Reshaping a minibinder for an IrrE N-terminal-like domain

The target is an IrrE N-terminal-like domain-containing protein from Nitrobacteraceae. Its binding site is a mostly helical surface where hydrophobic side chains lie among charged ones, many of them acidic. The starting design was a 76-residue minibinder with three helices. Every structure and effect described here is a plausible but untested prediction from a structural model.

Target sequence: MSDIIFEAPPRSGENIEDLADAVREAFGLSDETYFPVVAFVEKGLQHLVSGILFDVVEADTMGARLGAVNPLTGAFMIREDVYDAAVADNPRHRFTVAHEAGHALMHVGTLNRMPASDGKVPAYRDPEWQANRFAAALLMPRQLVKKCRSVEEIMQRFGVSREAAELRIKTLKLRIQI

Starting binder: MKISESELEELNEERNEKIEDRMIKYKLKKIKKKKMSKEEVEKLKKNIERDFEYLDRFDKVVTSEFVKKVKKMIIN

This is the structural model for those sequences.
């Protein structure tokens, strides 16, 4: 009868940047270029989100989903191949893990259902936009990334894909040649 | 339902060992499957040591004030 979408409490880009900076500060990682995102979700998140439970799950159990955070229980699951790739420094899957960490921080117990007929969810209430912005800010903190001179330097220093680095440059309006 | 603090510590230590085993496993596969120079092997050893230091770092939160700050921002 009706399609359902989810919305989150509103967050500006700056709010999300501040959150990512604060997470790094809590663990003494503000100046760390290569953020240890797998170790963070395994050990760090539980200090910040009560009841978070991390697990690596076989692909047969998760199907096509790369990772998931249960918004009611705080169960944090990463598909085994995604986890292995992220541990092996795969930039796309490091971003996947950071994205799910964003959901763990911002979207447990906070999402609202709404009919799709109410229109599009604006970016500042879109859980996926918020999680993507958080992942970018966590991996590529604004105060460090703005010192870089090229896309390649960003990719190398922060362990991110070219696509992620290019979007970060555009979002922060950096004067870096793409 | 009753779990003592020492039992909780033991479960957490067991989980840490499993995390370390998973993190090492893939990197050792890379060594076995690649012809690697001496320099590349040394870099991989440093990366493994780095990963263990990060696990220890997250056990030792810098201060509770920074954690409280994050928790306030999660609500906001």
């Amino acid at each position: 009868m009706s399609d359902i979408i989810f919305e989150a409490p509103p967050r500006s880009g700056e709010n999300i940047e501040d959150l990512a900076d604060a997470v790094r500060e809590a663990f003494g990682l503000s100046d760390e270029t290569y953020f240890p995102v797998v170790a963070f979700v395994e050990k760090g998140l539980q200090h910040l989100v009560s009841g978070i439970l991390f697990d690596v799950v076989e692909a047969d159990t998760m199907g096509a989903r790369l990772g998931a955070v249960n918004p009611l229980t705080g169960a944090f699951m990463i598909r085994e191949d995604v986890y292995d790739a992220a541990v092996a420094d795969n930039p796309r899957h490091r971003f996947t893990v950071a994205h799910e960490a964003g959901h763990a921080l911002m979207h447990v117990g906070t999402l609202n259902r709404m009919p799709a007929s109410d229109g599009k969810v604006p970016a500042y209430r879109d859980p996926e936009w918020q999680a993507n912005r958080f992942a970018a800010a966590l991996l590529m903190p604004r105060q460090l990334v703005k010192k870089c001179r090229s896309v390649e330097e960003i990719m190398q220093r922060f362990g991110v894909s070219r696509e992620a680095a290019e979007l970060r440059i555009k979002t922060l309006k950096l004067r870096i040649q793409i | 339902m009753k779990i003592s603090e020492s039992e909780l510590e033991e479960l957490n230590e067991e989980r840490n060992e499993k995390i370390e085993d998973r993190m090492i496993k893939y990197k050792l596969k890379k060594i076995k499957k690649k012809k690697m120079s001496k320099e590349e092997v040394e870099k991989l050893k440093k990366n493994i040591e780095r990963d263990f230091e990060y696990l220890d770092r997250f056990d030792k939160v810098v201060t509770s004030e920074f954690v409280k700050k994050v928790k306030k921002m999660i609500i906001n």

Each mutant was made from the working design, meaning the best binder so far, and compared with it. All swaps are in the binder.

1. In terms of predicted binding, R57→E was a step backward from the working design. On helix 2, the arginine had hydrogen-bonded to the backbone of target G28, and with glutamate the complex could not be placed reliably. Glutamate cannot donate that bond and might be repelled by target E32 nearby. R57 stayed.

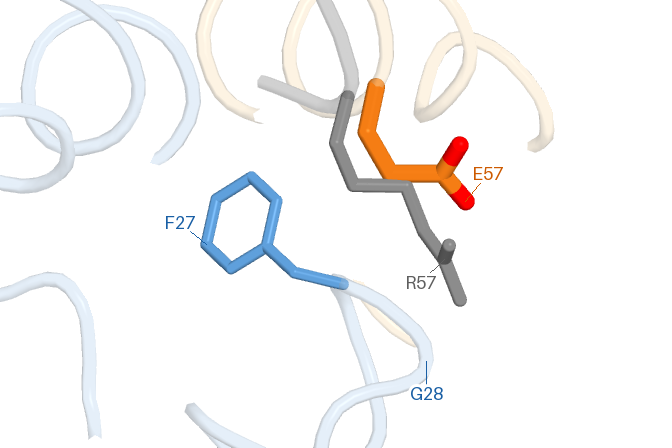
R57→E near target F27 and G28, with the old side chain gray, the new one orange and target residues blue. Here and below, any dashes link polar atoms that lie close in one sampled model; the description keeps to bonds found in a majority of the models.

2. Carrying N76→S, the modelled complex appeared as stable as the working design's. The terminal asparagine had only grazed target P10, R11 and N15, and serine made no lasting contact. There was apparently little to lose, and the swap was not kept.

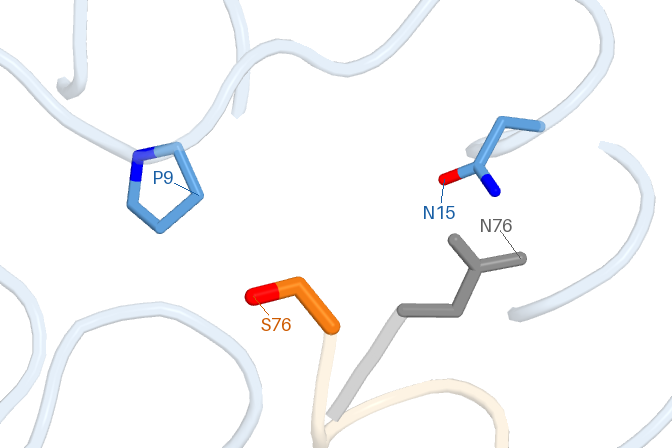
N76→S with target P9 and N15.

3. With I75→M, the binder was predicted to bind like the working design. Isoleucine, at the end of helix 3, had brushed target R11, while methionine found no regular partner. This position seemed peripheral, and I75 remained.

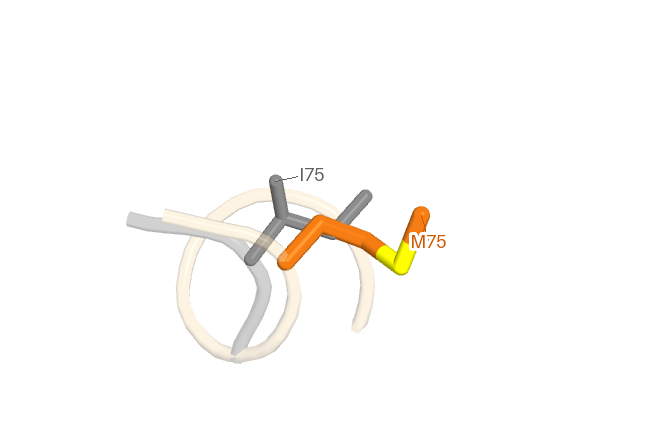
I75→M, with no target residue close enough to draw.

4. For expected binding, M73→V/I75→L was a setback. M73 had lain against target D18, L19 and A22, its backbone hydrogen-bonded to target R11, and the mutant had no dependable pose. Short, branched valine lacks methionine's reach and suits helices less well. Since position 75 had tolerated methionine, M73→V was the likelier cause, though it was never tested alone. Both swaps were dropped.

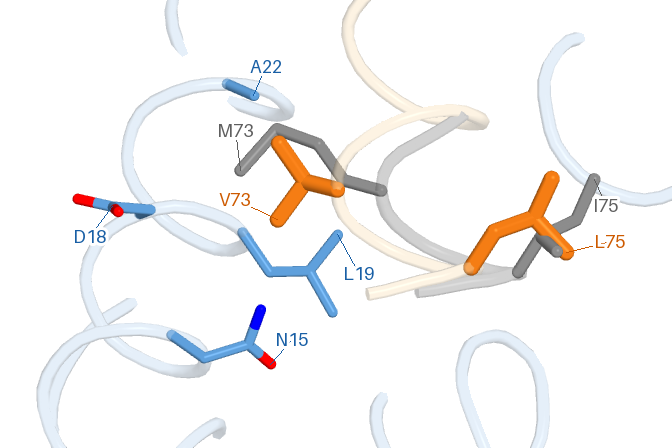
M73→V/I75→L with target N15, D18, L19 and A22.

5. With N12→H/K71→E, the computed complex looked about as stable as before. On helix 1, histidine gave up the asparagine's faint contact with target Q46. On helix 3, lysine had rested on target L48, whereas glutamate only skimmed target H47 and L48. Binder K30 meanwhile settled against target A88. These small changes apparently mattered little or cancelled out, and neither swap was kept.

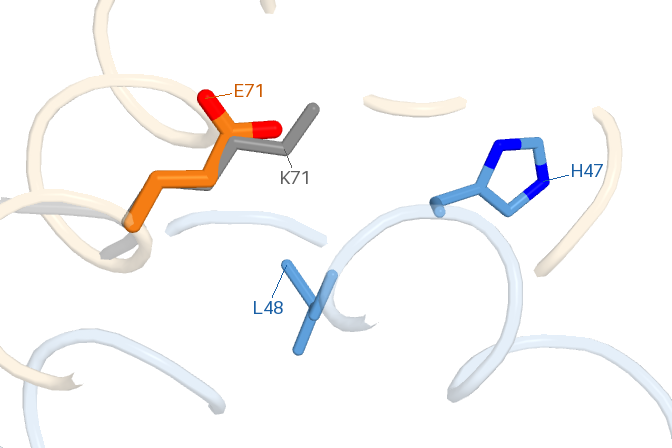
K71→E with target H47 and L48.

6. Carrying K30→R, the binder was expected to bind much as the working design did. The lysine on helix 1 had hardly reached target A88, while arginine packed against target D84 and formed a salt bridge with it. Binder K27 also paired with target E42, and binder N47 hydrogen-bonded to the backbone of target V87. Exposed polar contacts compete with water, which may be why they brought no gain. K30 stayed.

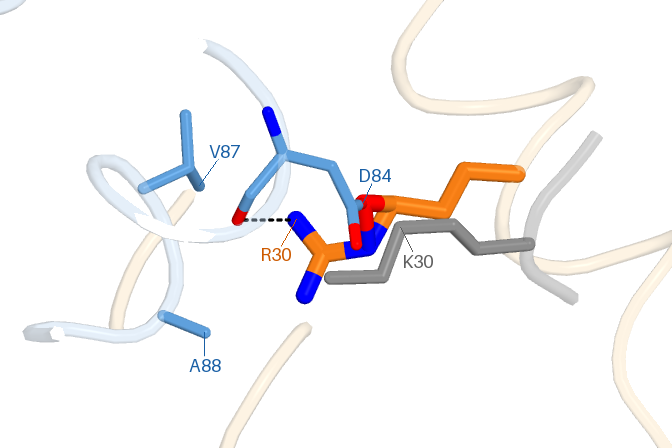
K30→R with target D84, V87 and A88, the old binder laid onto the new pose.

7. In predicted binding, I19→N/I74→E lost ground. I19, on helix 1, had packed against target E42 and K43. I74, on helix 3, had touched target L105 and made a backbone hydrogen bond to target R11. No reliable arrangement emerged for the mutant. Both swaps replaced a hydrophobic contact with a polar group, so either could have been responsible, and both were discarded.

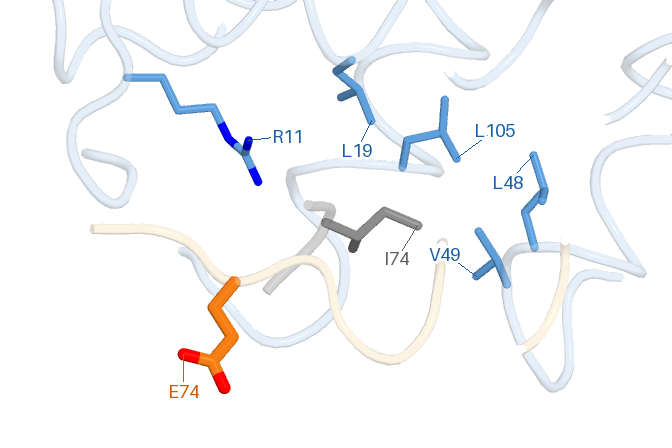
I74→E with target R11, L19, L48, V49 and L105, the mutant laid onto the earlier design's pose.

8. Carrying K27→F, the modelled complex appeared far more stable than the working design's. Lysine had scarcely met target V87, but phenylalanine packed against both target Y83 and V87. A flat, nonpolar ring probably covered this patch better than a flexible, charged chain. Along the same helix, binder R22 and Y26 gained hydrogen bonds to target Y83 and D84, respectively. There were apparent costs: binder R15 came close to the like-charged target K43, and binder R50 and F58 shed some contacts. This mutant became the working design.

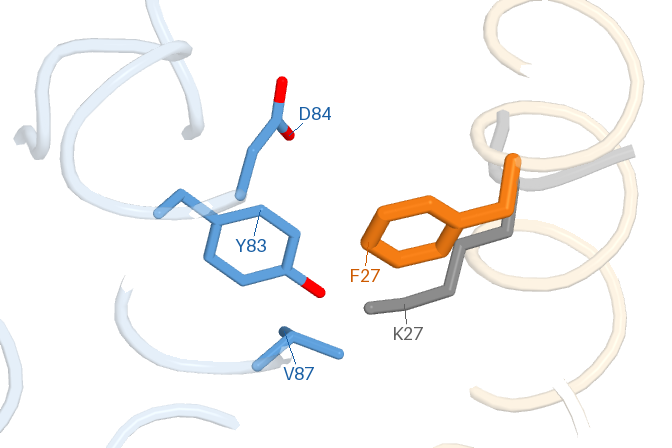
K27→F with target Y83, D84 and V87, the old binder laid onto the new pose.

9. With R57→Y/F58→V, the binder was predicted to bind far worse. Tyrosine kept the hydrogen bond to target G28 but lost the salt bridge that arginine now made with target E32. Binder F58 had nestled among target F27, L29, A39, F40, K43 and G44, and valine reached only target F27. Lost charge pairing and a poorly filled pocket could each have contributed. Neither swap survived.

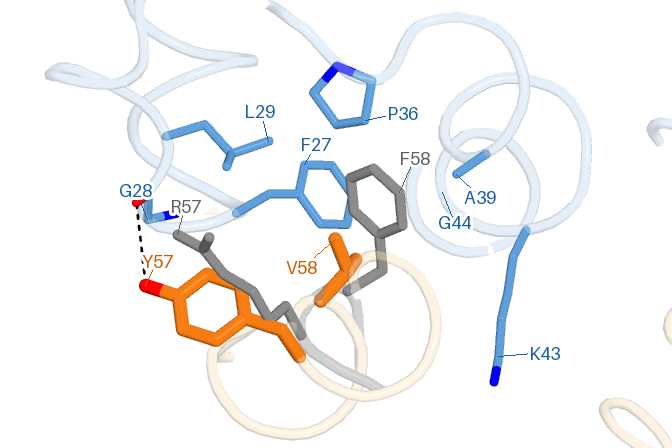
R57→Y/F58→V with target F27, G28, L29, P36, A39, K43 and G44.

10. In terms of computed binding, R50→V/D59→K was a large step backward. On helix 2, R50 had formed a salt bridge with target D89, while D59 had paired with target K43 and hydrogen-bonded to target H47. The mutant could not be positioned with any certainty. Valine removed a complementary charge and lysine plausibly turned attraction into repulsion, but their effects could not be separated. Both were rejected.

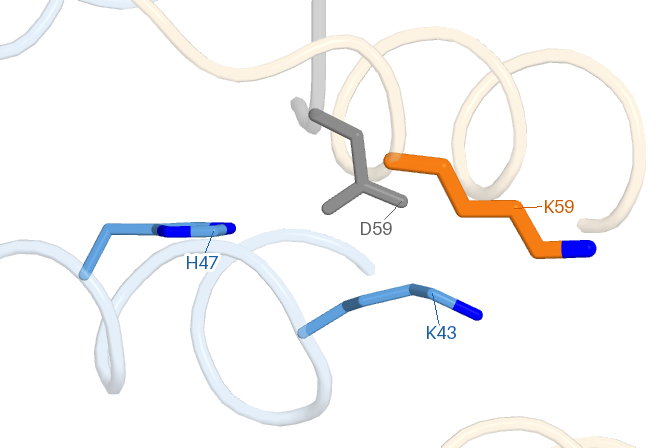
D59→K with target K43 and H47.

11. Carrying F66→K/I74→S, the predicted complex appeared more stable than the working design's. On helix 3, phenylalanine had lain across target E25 and A26, and lysine touched only A26. Serine kept the backbone hydrogen bond to target R11 but gave up isoleucine's packing on target L48 and L105. Elsewhere, binder V67 reached target H47, binder F58 traded target L29 for P36, and binder M23 left target E42. Lysine may have suited the acidic surroundings, but the contacts did not clearly explain the gain, and neither swap could be credited alone. Both entered the working design.

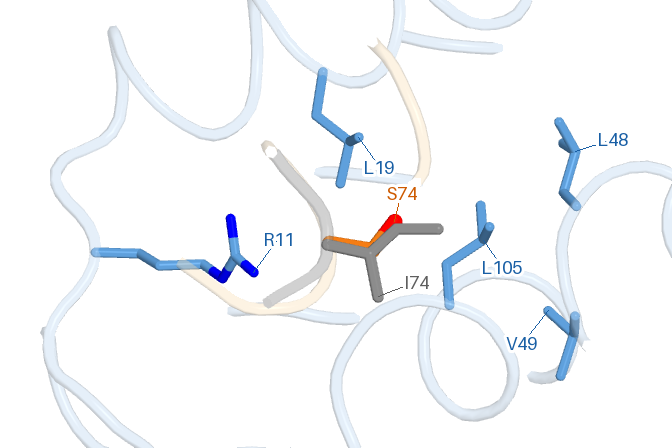
I74→S with target R11, L19, L48, V49 and L105.

12. With F58→I, the binder was expected to bind like the working design. Isoleucine held on to target F27 and A39 but lost the ring's contacts with target P36, F40, K43 and G44. Binder D51 and Y54 picked up packing on target V38 and E32, perhaps compensating. An aromatic ring was evidently optional here, a caution against blaming the valine alone in mutant 9. F58 was retained.

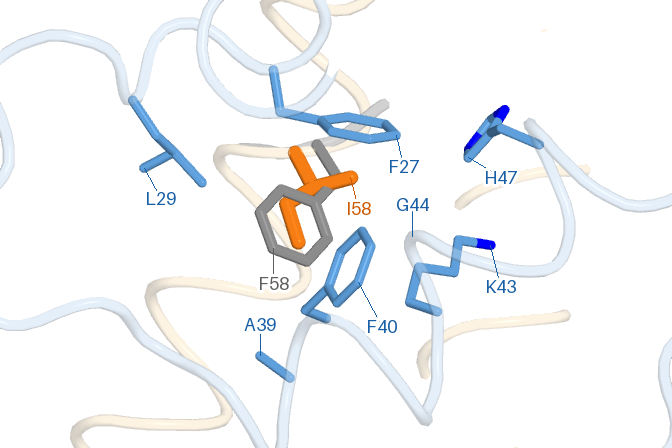
F58→I with target F27, L29, A39, F40, K43, G44 and H47.

13. For predicted binding, L44→F was a major setback. Leucine, on helix 2, had been at the edge of target V87, and phenylalanine packed directly against it. However, binder F27 lost its hold on target Y83 and V87, and binder R22 lost its hydrogen bond to Y83. The new ring seemed to crowd out the existing one, and fresh salt bridges from binder K29 and K33 did not make up for it. L44 stayed.

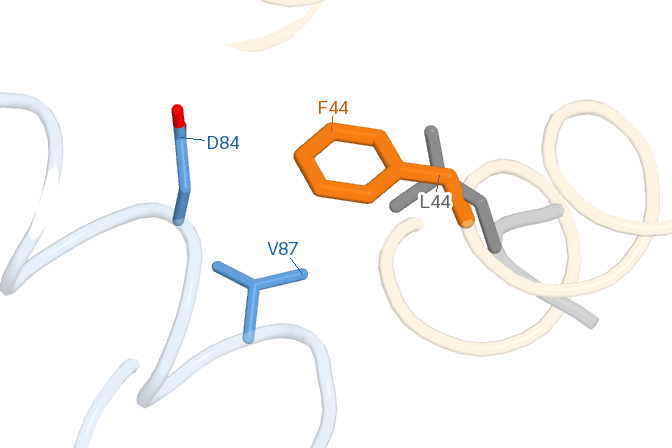
L44→F with target D84 and V87.

14. Carrying I19→S, the modelled complex looked less stable. Isoleucine had packed against target E42 and K43, which serine hardly reached. Other contacts shifted both ways, with binder K30 no longer packing on target D84. Together with mutant 7, this suggested that position 19 benefits from a hydrophobic side chain covering the carbon stems of those charged residues. The swap was dropped.

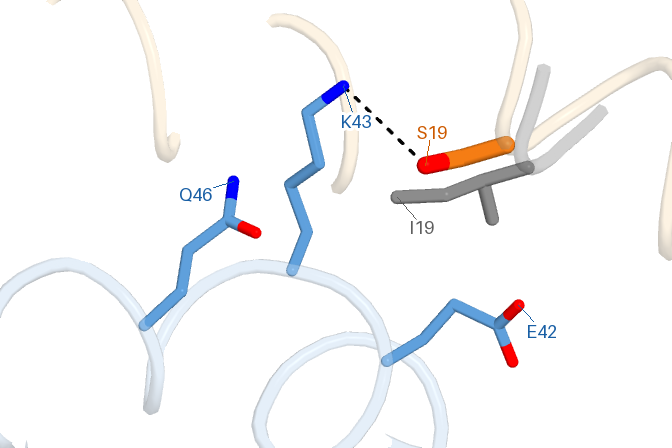
I19→S with target E42, K43 and Q46.

15. With L44→V, the binder was predicted to bind much worse than the working design. Valine, like leucine, only grazed target V87. Binder K43 gained contacts with target A88 and D89, and binder V67 left target H47, but these shifts hardly explained so large a loss. With both larger and smaller replacements faring badly, leucine may have helped hold the binder's own helices in place. It was kept.

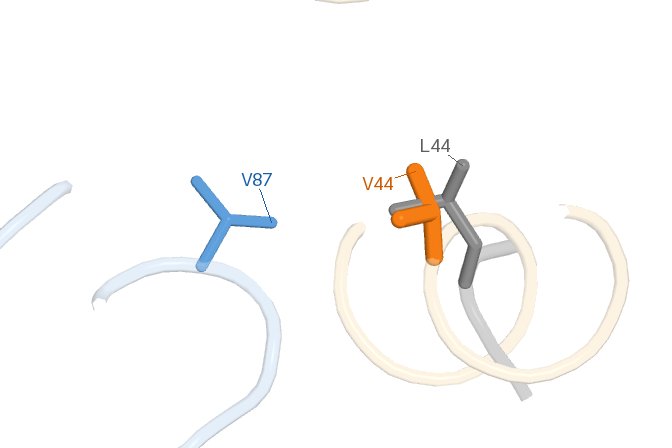
L44→V with target V87.

16. In expected binding, R15→V/I31→L fell short of the working design. On helix 1, arginine had brushed target K43 and Q46, while valine had no consistent contact. Position 31 stayed clear of the target with either residue. The contacts offered little explanation, although valine's weak preference for helices may have played a part. Neither swap was carried forward.

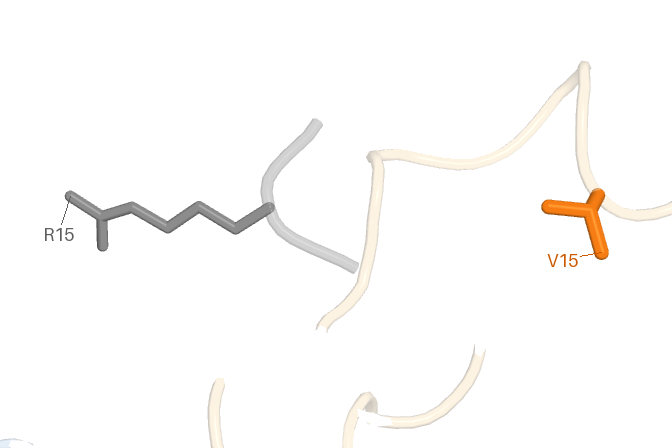
R15→V, the old binder laid onto the new pose, with no target residue close enough to draw.

17. Carrying F27→W/N47→V, the computed complex appeared far less stable. Tryptophan still covered target Y83 and V87 and also reached D84, but binder Y26 and K30 stopped packing on that aspartate. On helix 2, valine touched target V87 but could not replace asparagine's hydrogen bonds to the V87 backbone and to target D89. Crowding, lost hydrogen bonds or both could have been at fault, and the pair was discarded.

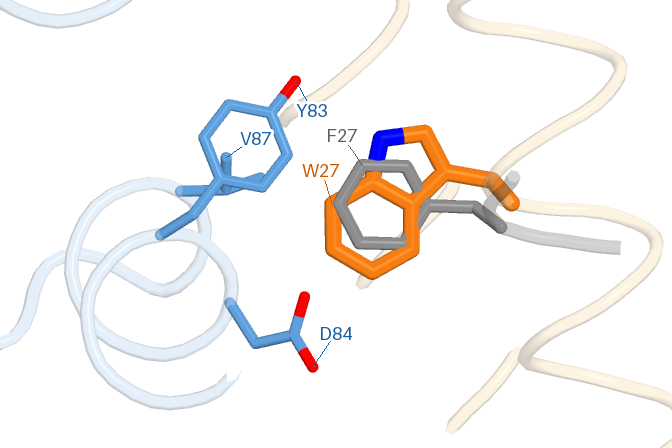
F27→W with target Y83, D84 and V87.

The best design overall was mutant 11, carrying K27→F/F66→K/I74→S. It was predicted to bind far better than the starting design, with a confidently modelled interface.

Final binder: MKISESELEELNEERNEKIEDRMIKYFLKKIKKKKMSKEEVEKLKKNIERDFEYLDRFDKVVTSEKVKKVKKMSIN

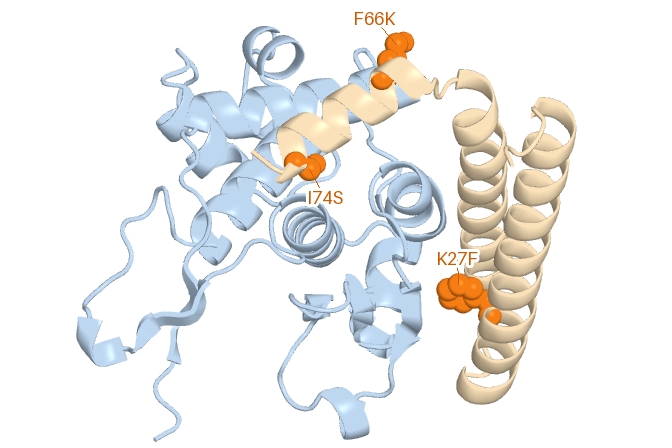
The final complex, with the target pale blue, the binder pale orange and side chains that differ from the start as orange spheres.

For this target, the predictions favor hydrophobic anchors bordered by matching polar groups. On binder helix 1, they favor phenylalanine at 27 over target Y83 and V87, and a hydrophobe such as isoleucine at 19 against target E42 and K43. Binder R22, Y26 and K30 supplied polar contacts alongside. On helix 2, they favor leucine at 44 and phenylalanine or isoleucine at 58, facing target F27 and A39. On helix 3, M73 and V70 covered the surface around target A22, and lysine at 66 with serine at 74 was favored as a pair.

The polar partners worth preserving, mostly on the evidence of combined swaps, are binder N47 and R50 at target D89, binder R57 at target G28 and E32, and binder D59 at target K43. The predictions argue against reversing those charges, putting a small polar residue at 19, resizing L44 or crowding the ring at 27. Binder positions 75 and 76 looked more forgiving.